Changing an antibody Fv against a TusA-related sulfurtransferase

The surface covered by this antibody Fv ran from a helix across neighboring strands to the loops beside them, mixing charged side chains with hydrophobic patches. It belonged to a bacterial TusA-related sulfurtransferase, possibly one domain of a longer protein. All structures and binding outcomes here were predicted from models of the complex, and none was measured.

Target sequence: MAVKFEQTGDGAYSLDVRGYSCPHPQMYTKKALEKMAAGDVLTLQFDNPSSGESILAMCESSGNELIDRADGSDGSTWKIQKA

Starting Fv: VH: DVQLQESGPSLVKPSQTLSLTCSVTGDSIRYRSWSWIRKFPGNRLEYMGYVGLSGSAHYNPSLKSRISITRDTSKNQYYLDLNSVTTEDTATYYCANKRLDYWGQGTLVTVSA VL: DIVLTQSPATLSVTPGNSVSLSCRASQSVDRSLHWYQQKSHESPRLLIKYAYRRDSGIPSRFRGRGRGTRFRLSINSVETEDFGMYFCQQSPSKNRTFGGGTKLEIK

Here is the predicted structure of the unmutated complex.
Amino acid sequence: MAVKFEQTGDGAYSLDVRGYSCPHPQMYTKKALEKMAAGDVLTLQFDNPSSGESILAMCESSGNELIDRADGSDGSTWKIQKA
Amino acid sequence: DVQLQESGPSLVKPSQTLSLTCSVTGDSIRYRSWSWIRKFPGNRLEYMGYVGLSGSAHYNPSLKSRISITRDTSKNQYYLDLNSVTTEDTATYYCANKRLDYWGQGTLVTVSA
Amino acid sequence: DIVLTQSPATLSVTPGNSVSLSCRASQSVDRSLHWYQQKSHESPRLLIKYAYRRDSGIPSRFRGRGRGTRFRLSINSVETEDFGMYFCQQSPSKNRTFGGGTKLEIK
Repeated sequence: MAVKFEQTGDGAYSLDVRGYSCPHPQMYTKKALEKMAAGDVLTLQFDNPSSGESILAMCESSGNELIDRADGSDGSTWKIQKA
Repeated sequence: DVQLQESGPSLVKPSQTLSLTCSVTGDSIRYRSWSWIRKFPGNRLEYMGYVGLSGSAHYNPSLKSRISITRDTSKNQYYLDLNSVTTEDTATYYCANKRLDYWGQGTLVTVSA
Repeated sequence: DIVLTQSPATLSVTPGNSVSLSCRASQSVDRSLHWYQQKSHESPRLLIKYAYRRDSGIPSRFRGRGRGTRFRLSINSVETEDFGMYFCQQSPSKNRTFGGGTKLEIK
């Protein structure tokens, strides 16, 4: 499954990393955020349960902020604001 | 949705420790970083520091030797301890998330003999 | 520390007129400059994040602009509810700082 990083609007991006396992969701999320300007928002989809904790840790270390969280049985959709 | 409420003493004597609690409802505190801010008489705001997702903290360098910010995820609370207070620590204290888009109502703490 | 200098300290305006508030940073904060309103006996209220992004529920008459070291908050057609204090705040540094504030008052 190919990683899809797309701009969905002005200052808005999406990244779908469903189907990937540790450490790829966190690594791809970090790379995506590095390409974004401060204040831009990433909508992130992932489905590996352990990825949430690594993504949160990356956000804390980089200063990026989790601003919305929807977790379900089929995976998670999070919004992260680039610092 | 997310709500914050400060609690603690309104009067503290010089040289004592100021201890405040922020109670959070509407979400688990484990998913965010949480801050303390104070507003001095004269409308000056000072960012005091935050506690992060891992439970580690970052402090304003001007307060570093006196400040501790901790959390208890089981109680959904986080805390401020400010040691060795003087009258210059008289301020309104706010809890807030690190983004500073959710704020408590503020609590006035007076340091006086 | 990154020092934020707000001007003017006080701005008197008749409702219906427009105003612009200034915030200058001692070093570049890129777009990471945020604006807050605080009315008497209330907590600060976020208006604008990252120079231009209005927070949810903020009326469109509030507009932010700027990048680097110079930022402005514009209020088009000031309403009576807009009077109060306005602060800028920077976030690239972990040691966040606020400006000294601008008081917006009725003329």

Residues are numbered sequentially along each chain, not by an antibody scheme. At the start, VH D27 formed a salt bridge with target R69, VH Y31 lay against target L56 and R69, and CDR-H2 met the helix at target E60. VH R99 and VL R96 both paired with target E65, while CDR-L2 covered the loop around target A38 and G39. Each variant was compared with the parent sequence, meaning the best design up to that point.

The first change, VH K98I, replaced a CDR-H3 lysine that only grazed target E65. The binder was predicted to end up binding far worse, and the parent sequence was kept. No reliable bound arrangement emerged for the variant. Even with little direct contact, a flexible, positive side chain may have suited the surroundings of the glutamate better than a branched hydrocarbon.

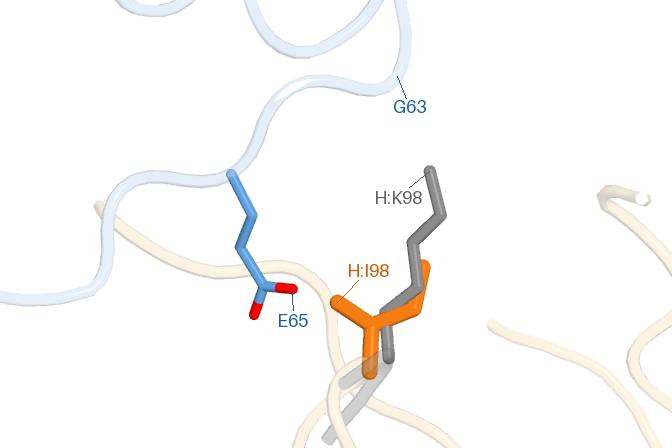
VH K98I near target G63 and E65, with the old side chain in gray, the new one in orange and target residues in blue. Each close-up shows one of several predicted models, with close polar atoms joined by dashes; the text follows the consensus of the predictions, so the two can differ.

VH L53P/VL P92K combined two changes. VH L53 in CDR-H2 had rested on target L56 and E60, with a backbone hydrogen bond to E60, while VL P92 in CDR-L3 had no consistent contact. The modeled complex appeared far more stable, and the variant became the parent sequence. VH P53 kept the packing but lost the hydrogen bond, since proline has no backbone NH, and VL K92 stayed clear of the target. The salt bridges from VH D27 to target R69 and VH R99 to target E65 also disappeared. Proline may have stiffened CDR-H2 in a useful shape, but the contacts did not explain the gain, and neither change was tested alone.

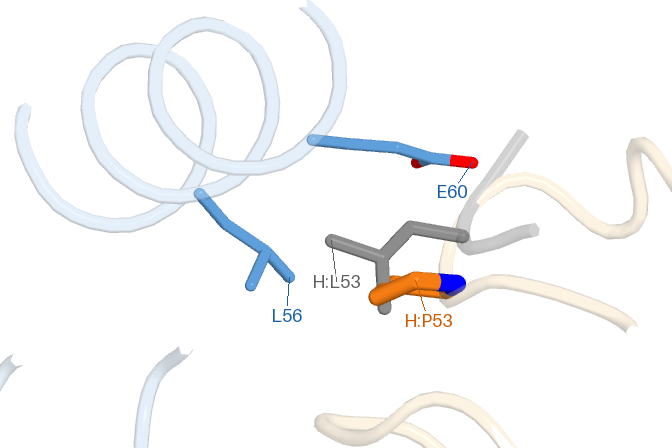
VH L53P beside target L56 and E60.

VH K98Y put an aromatic ring in place of the lysine, which now lay against target E65. It was predicted to be strongly unfavorable for binding and was dropped. As with isoleucine, the model found no convincing pose. Both replacements removed the charge and added rigid bulk, and either effect could have been responsible.

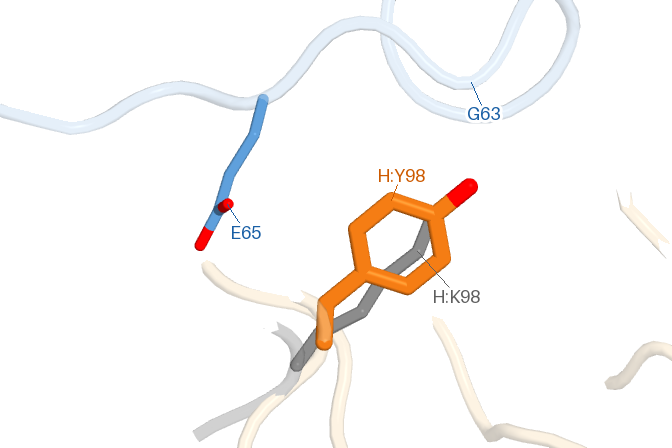
VH K98Y near target G63 and E65.

VL S32L changed a CDR-L1 serine that just brushed target A38. The binder was expected to bind far worse, so the serine stayed. The complex could not be modeled with confidence, leaving no new contacts to inspect. A branched, wholly nonpolar side chain may have fitted poorly at this edge of the interface.

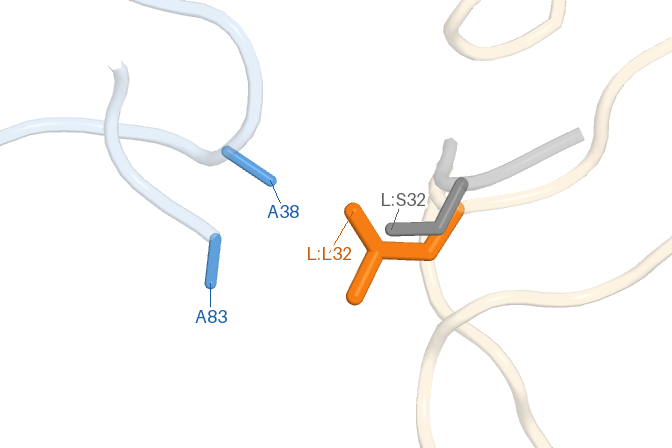
VL S32L near target A38 and A83.

VH S54T added a methyl group to a CDR-H2 serine that hydrogen-bonded to target E60 through both backbone and side chain. The predicted complex appeared less stable, and the change was discarded. Threonine kept both bonds and packed against target A57 and E60, while VL R53 gained packing on target G39. These contacts did not account for the decline, though a larger residue may have sat less comfortably against the helix.

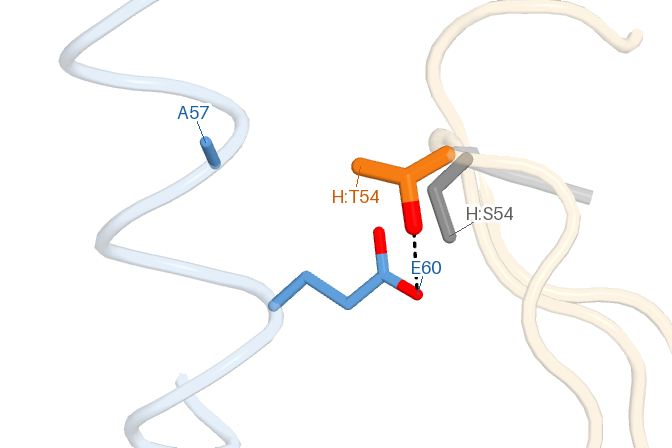
VH S54T beside target A57 and E60.

VH R99P removed a CDR-H3 arginine that lay across target E65 and I67 and hydrogen-bonded to target Q81. The change was computed to be favorable for binding and entered the parent sequence. Proline touched only target E65, but VH K98 gained a salt bridge to that glutamate and VH D27 recovered its bridge to target R69. Removing the long arginine may have let the neighboring lysine take up a better position.

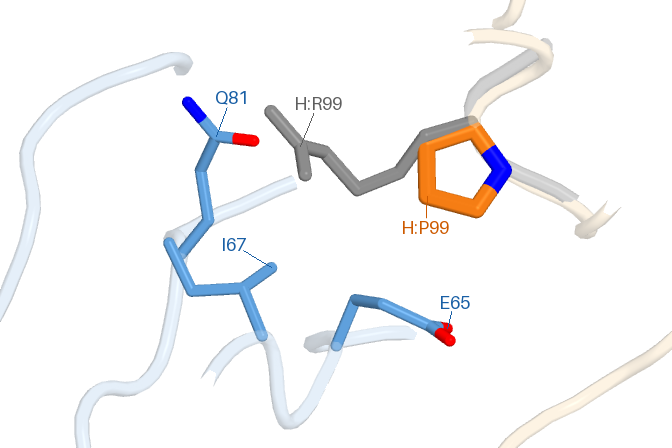
VH R99P with target E65, I67 and Q81.

VL S32H brought an imidazole ring to the serine position at the fringe of target A38. The binder was predicted to bind about as well as before, and the parent sequence stood. Both the histidine and VL Y50 gained packing on target A83, to no evident benefit. Since histidine was tolerated, size alone seemed not to explain the leucine result; shape or polarity probably mattered.

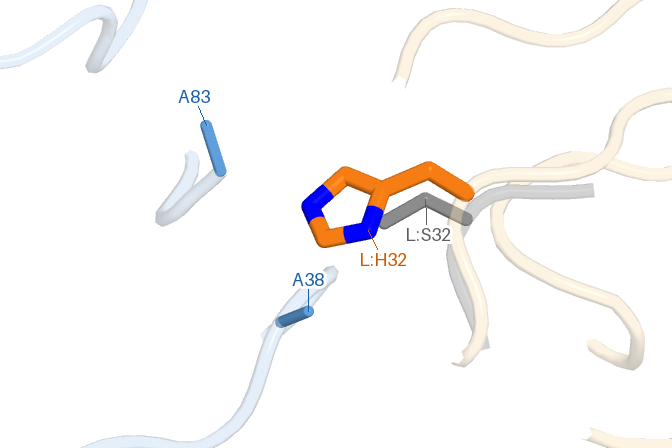
VL S32H near target A38 and A83.

VH S56R lengthened a CDR-H2 residue that had only slight contact with target E60. The modeled complex appeared about as stable as that of the parent sequence, which was retained. Arginine also only skimmed the glutamate and formed no salt bridge. Placing an opposite charge nearby apparently offered little when the two groups did not pair.

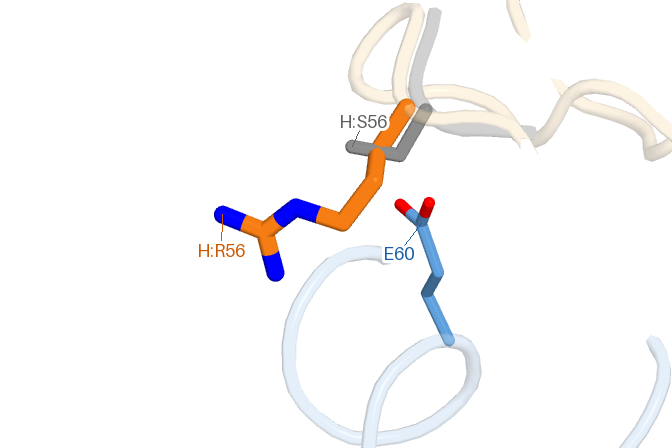
VH S56R near target E60.

VH S33E/VL R31L altered both CDR1 loops. VH S33 had lightly touched target E65, and VL R31 had lightly touched target A37 and A38. The pair was predicted to be strongly unfavorable for binding and was not kept. VH E33 made no lasting contact, while VL L31 packed against target A38. A new carboxylate may have been repelled by target E65, and the lost arginine may have mattered near target D40, but the two effects could not be separated.

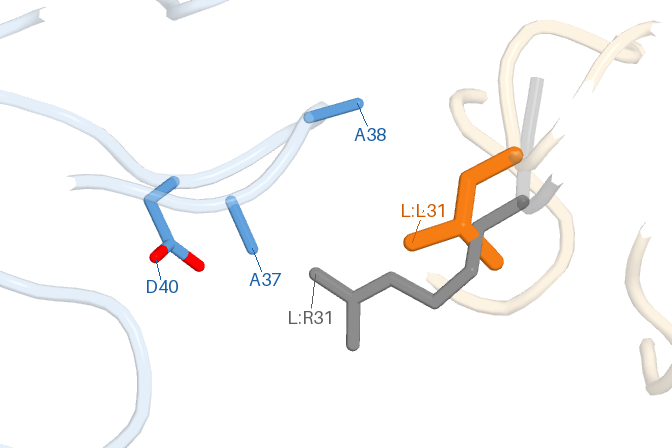
VL R31L with target A37, A38 and D40.

VL Y50K replaced the CDR-L2 tyrosine that covered target A38, G39 and Q81. The binder ended up with far worse predicted binding, and the tyrosine was retained. The variant had no dependable pose. Alanine and glycine leave a shallow surface with exposed backbone, which a flat ring probably covered better than a thin, charged chain could.

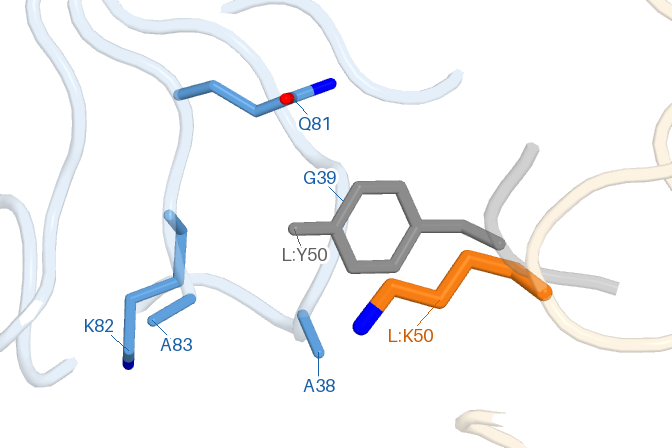
VL Y50K with target A38, G39, Q81, K82 and A83.

VL R53Y changed a CDR-L2 arginine that hydrogen-bonded to the backbone of target G39 and formed a salt bridge with target D40. The complex appeared far less stable in the model, so the parent sequence remained. Tyrosine made only glancing contact with target D40. A neutral ring evidently could not replace a guanidinium group that served both a backbone carbonyl and a carboxylate.

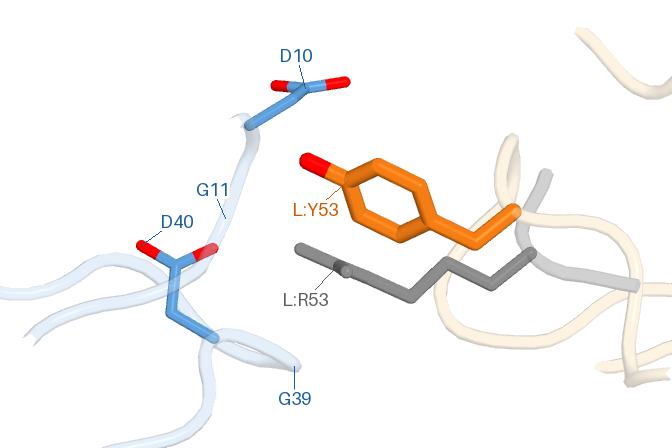
VL R53Y with target D10, G11, G39 and D40.

VH G52S gave a side chain to a CDR-H2 glycine at the margin of target E60. It was predicted to be neutral for binding and was not carried forward. The serine packed against that glutamate and hydrogen-bonded to it. With VH S54 already bonding to the same residue, another donor may have added little beyond the cost of displacing water.

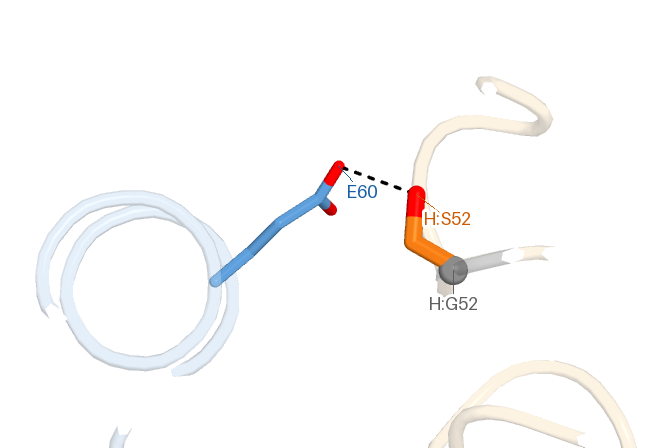
VH G52S beside target E60.

VL A51I enlarged a CDR-L2 residue that had no regular contact with the target. The binder was predicted to bind better, and this became the parent sequence. Isoleucine did not engage the target either. Elsewhere, VH S33 gained a hydrogen bond to target E65 and VH K98 lost its salt bridge there. The benefit was presumably indirect, perhaps through firmer support for the loop carrying VL Y50 and R53.

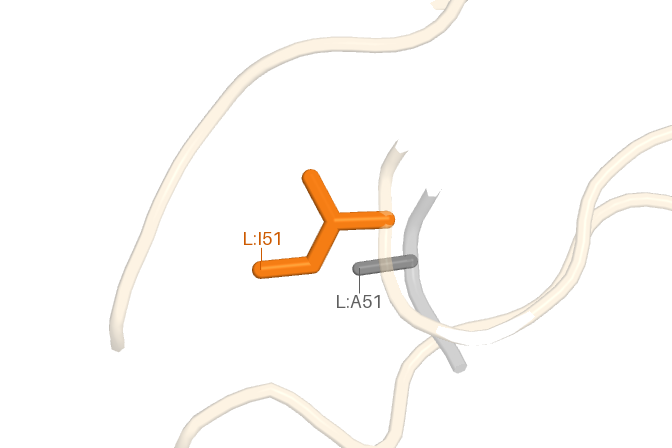
VL A51I, with no target residue close enough to be drawn.

VH S54T/VL S32N changed the serine doubly hydrogen-bonded to target E60 and the serine that brushed target A38. The modeled complex appeared far less stable, and both changes were dropped. VH T54 again kept the bonds and packed on target A57 and E60, while VL N32 only grazed target A38 and A83. Threonine had been unfavorable alone and probably contributed. The larger decline could have reflected the asparagine or the different parent sequence.

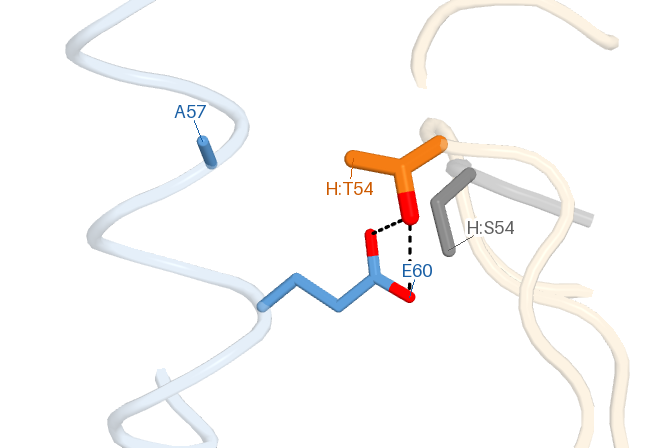
VH S54T beside target A57 and E60.

VH P99I exchanged the CDR-H3 proline resting on target E65 for a branched hydrophobic residue. The change was predicted to be favorable for binding and joined the parent sequence. Isoleucine packed on the same glutamate, VH K98 regained its salt bridge to it, and VL Y50 gained a hydrogen bond to target Q81. The position seemed to suit a compact nonpolar side chain, and releasing proline's backbone constraint may have helped its neighbors settle.

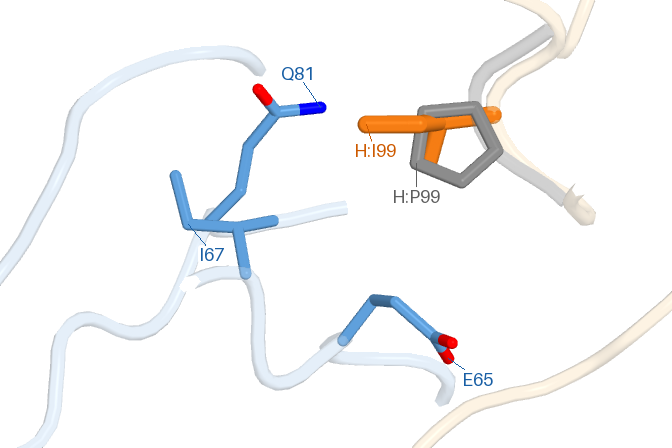
VH P99I with target E65, I67 and Q81.

VH R32K swapped one basic residue for another in CDR-H1, where arginine packed on target I67 and hydrogen-bonded to its backbone. The binder was expected to bind about as well as before, and arginine was kept. Lysine preserved both interactions and also touched target L66, while VH K98 went from a salt bridge with target E65 to simple packing. Either long, basic side chain seemed able to serve this stretch of strand.

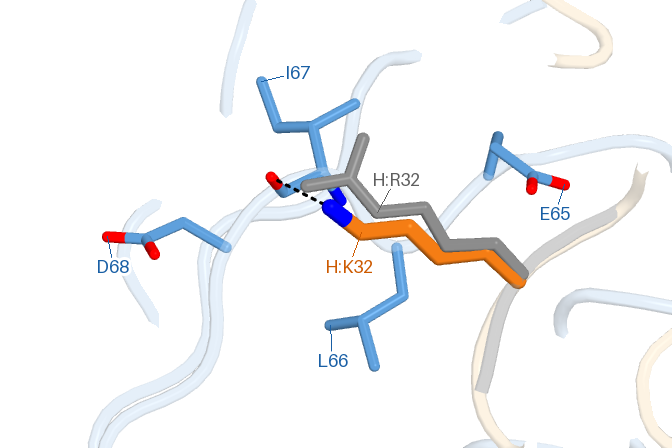
VH R32K along target E65, L66, I67 and D68.

VL R53Y was tried again in the updated parent sequence, where the arginine still held the backbone of target G39 and the side chain of target D40. The predicted complex appeared less stable, and the change was rejected. Tyrosine lost both interactions and only brushed target D10, while VL R31 formed a salt bridge with target D40. That substitute pairing may explain why the penalty was smaller than before.

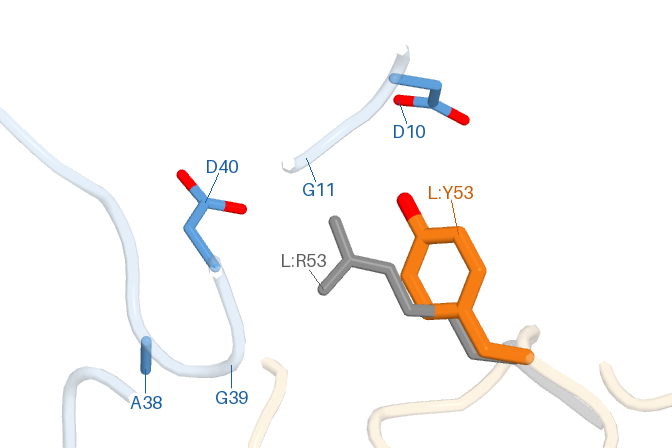
VL R53Y with target D10, G11, A38, G39 and D40.

VH S54R put a long, positive side chain in place of the serine that made two hydrogen bonds to target E60. It was computed to be unfavorable for binding, so serine remained. Arginine kept the backbone bond, packed on target A57 and E60, and formed a salt bridge with target E53. The side-chain bond to target E60 was lost, although VH S56 gained one. Together with threonine, this suggested that the small serine fitted the helix better than larger residues that made more contacts.

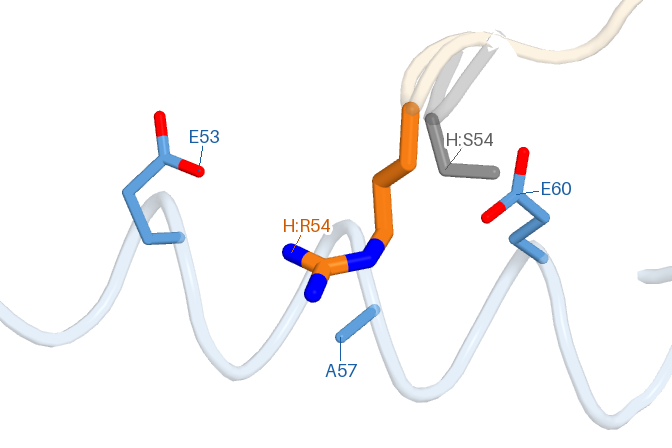
VH S54R with target E53, A57 and E60.

The best design overall carried VH L53P/R99I and VL A51I/P92K, with the isoleucine at VH 99 reached by way of proline. It was predicted to bind far better than the starting Fv, and its interface was modeled with confidence.

Final Fv: VH: DVQLQESGPSLVKPSQTLSLTCSVTGDSIRYRSWSWIRKFPGNRLEYMGYVGPSGSAHYNPSLKSRISITRDTSKNQYYLDLNSVTTEDTATYYCANKILDYWGQGTLVTVSA VL: DIVLTQSPATLSVTPGNSVSLSCRASQSVDRSLHWYQQKSHESPRLLIKYIYRRDSGIPSRFRGRGRGTRFRLSINSVETEDFGMYFCQQSKSKNRTFGGGTKLEIK

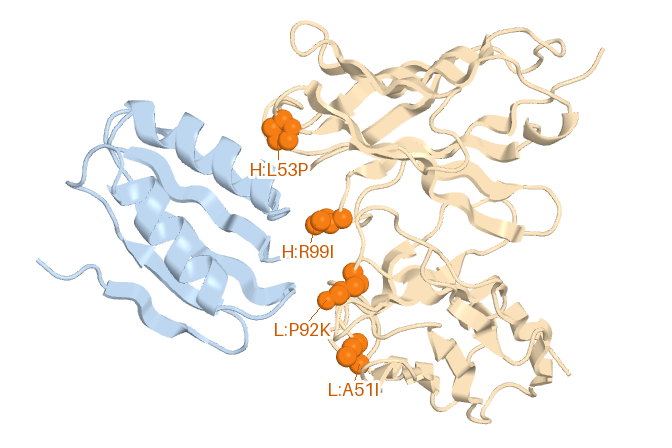
The whole final complex, with the target in pale blue, the binder in pale orange and side chains that differ from the start as orange spheres.

Against this target, the predictions favored surrounding target E65 with a lysine at VH 98, a hydrogen-bonding serine at VH 33 and a nonpolar residue at VH 99, where isoleucine did best. On the helix, they favored serine at VH 54 for target E60, beside a proline at VH 53 that packed on target L56 and E60 but was tested only with VL P92K. The strand at target I67 accepted arginine or lysine at VH 32. VH D27 and Y31 held target R69 in the final model, though neither was varied. In CDR-L2, the models preferred an aromatic VL Y50 over target A38 and G39, a basic VL R53 for target G39 and D40, and isoleucine at VL 51, away from the contact surface.

The predictions argued against hydrophobic or aromatic replacements for VH K98, larger residues at VH 54, leucine at VL 32, and giving up VL Y50 or R53. Less directly, they cautioned against an acidic residue facing target E65. Extra contacts at the margins brought no predicted gain on their own, whereas the favored changes kept the main polar anchors in reach and appeared to improve how the loops presented them.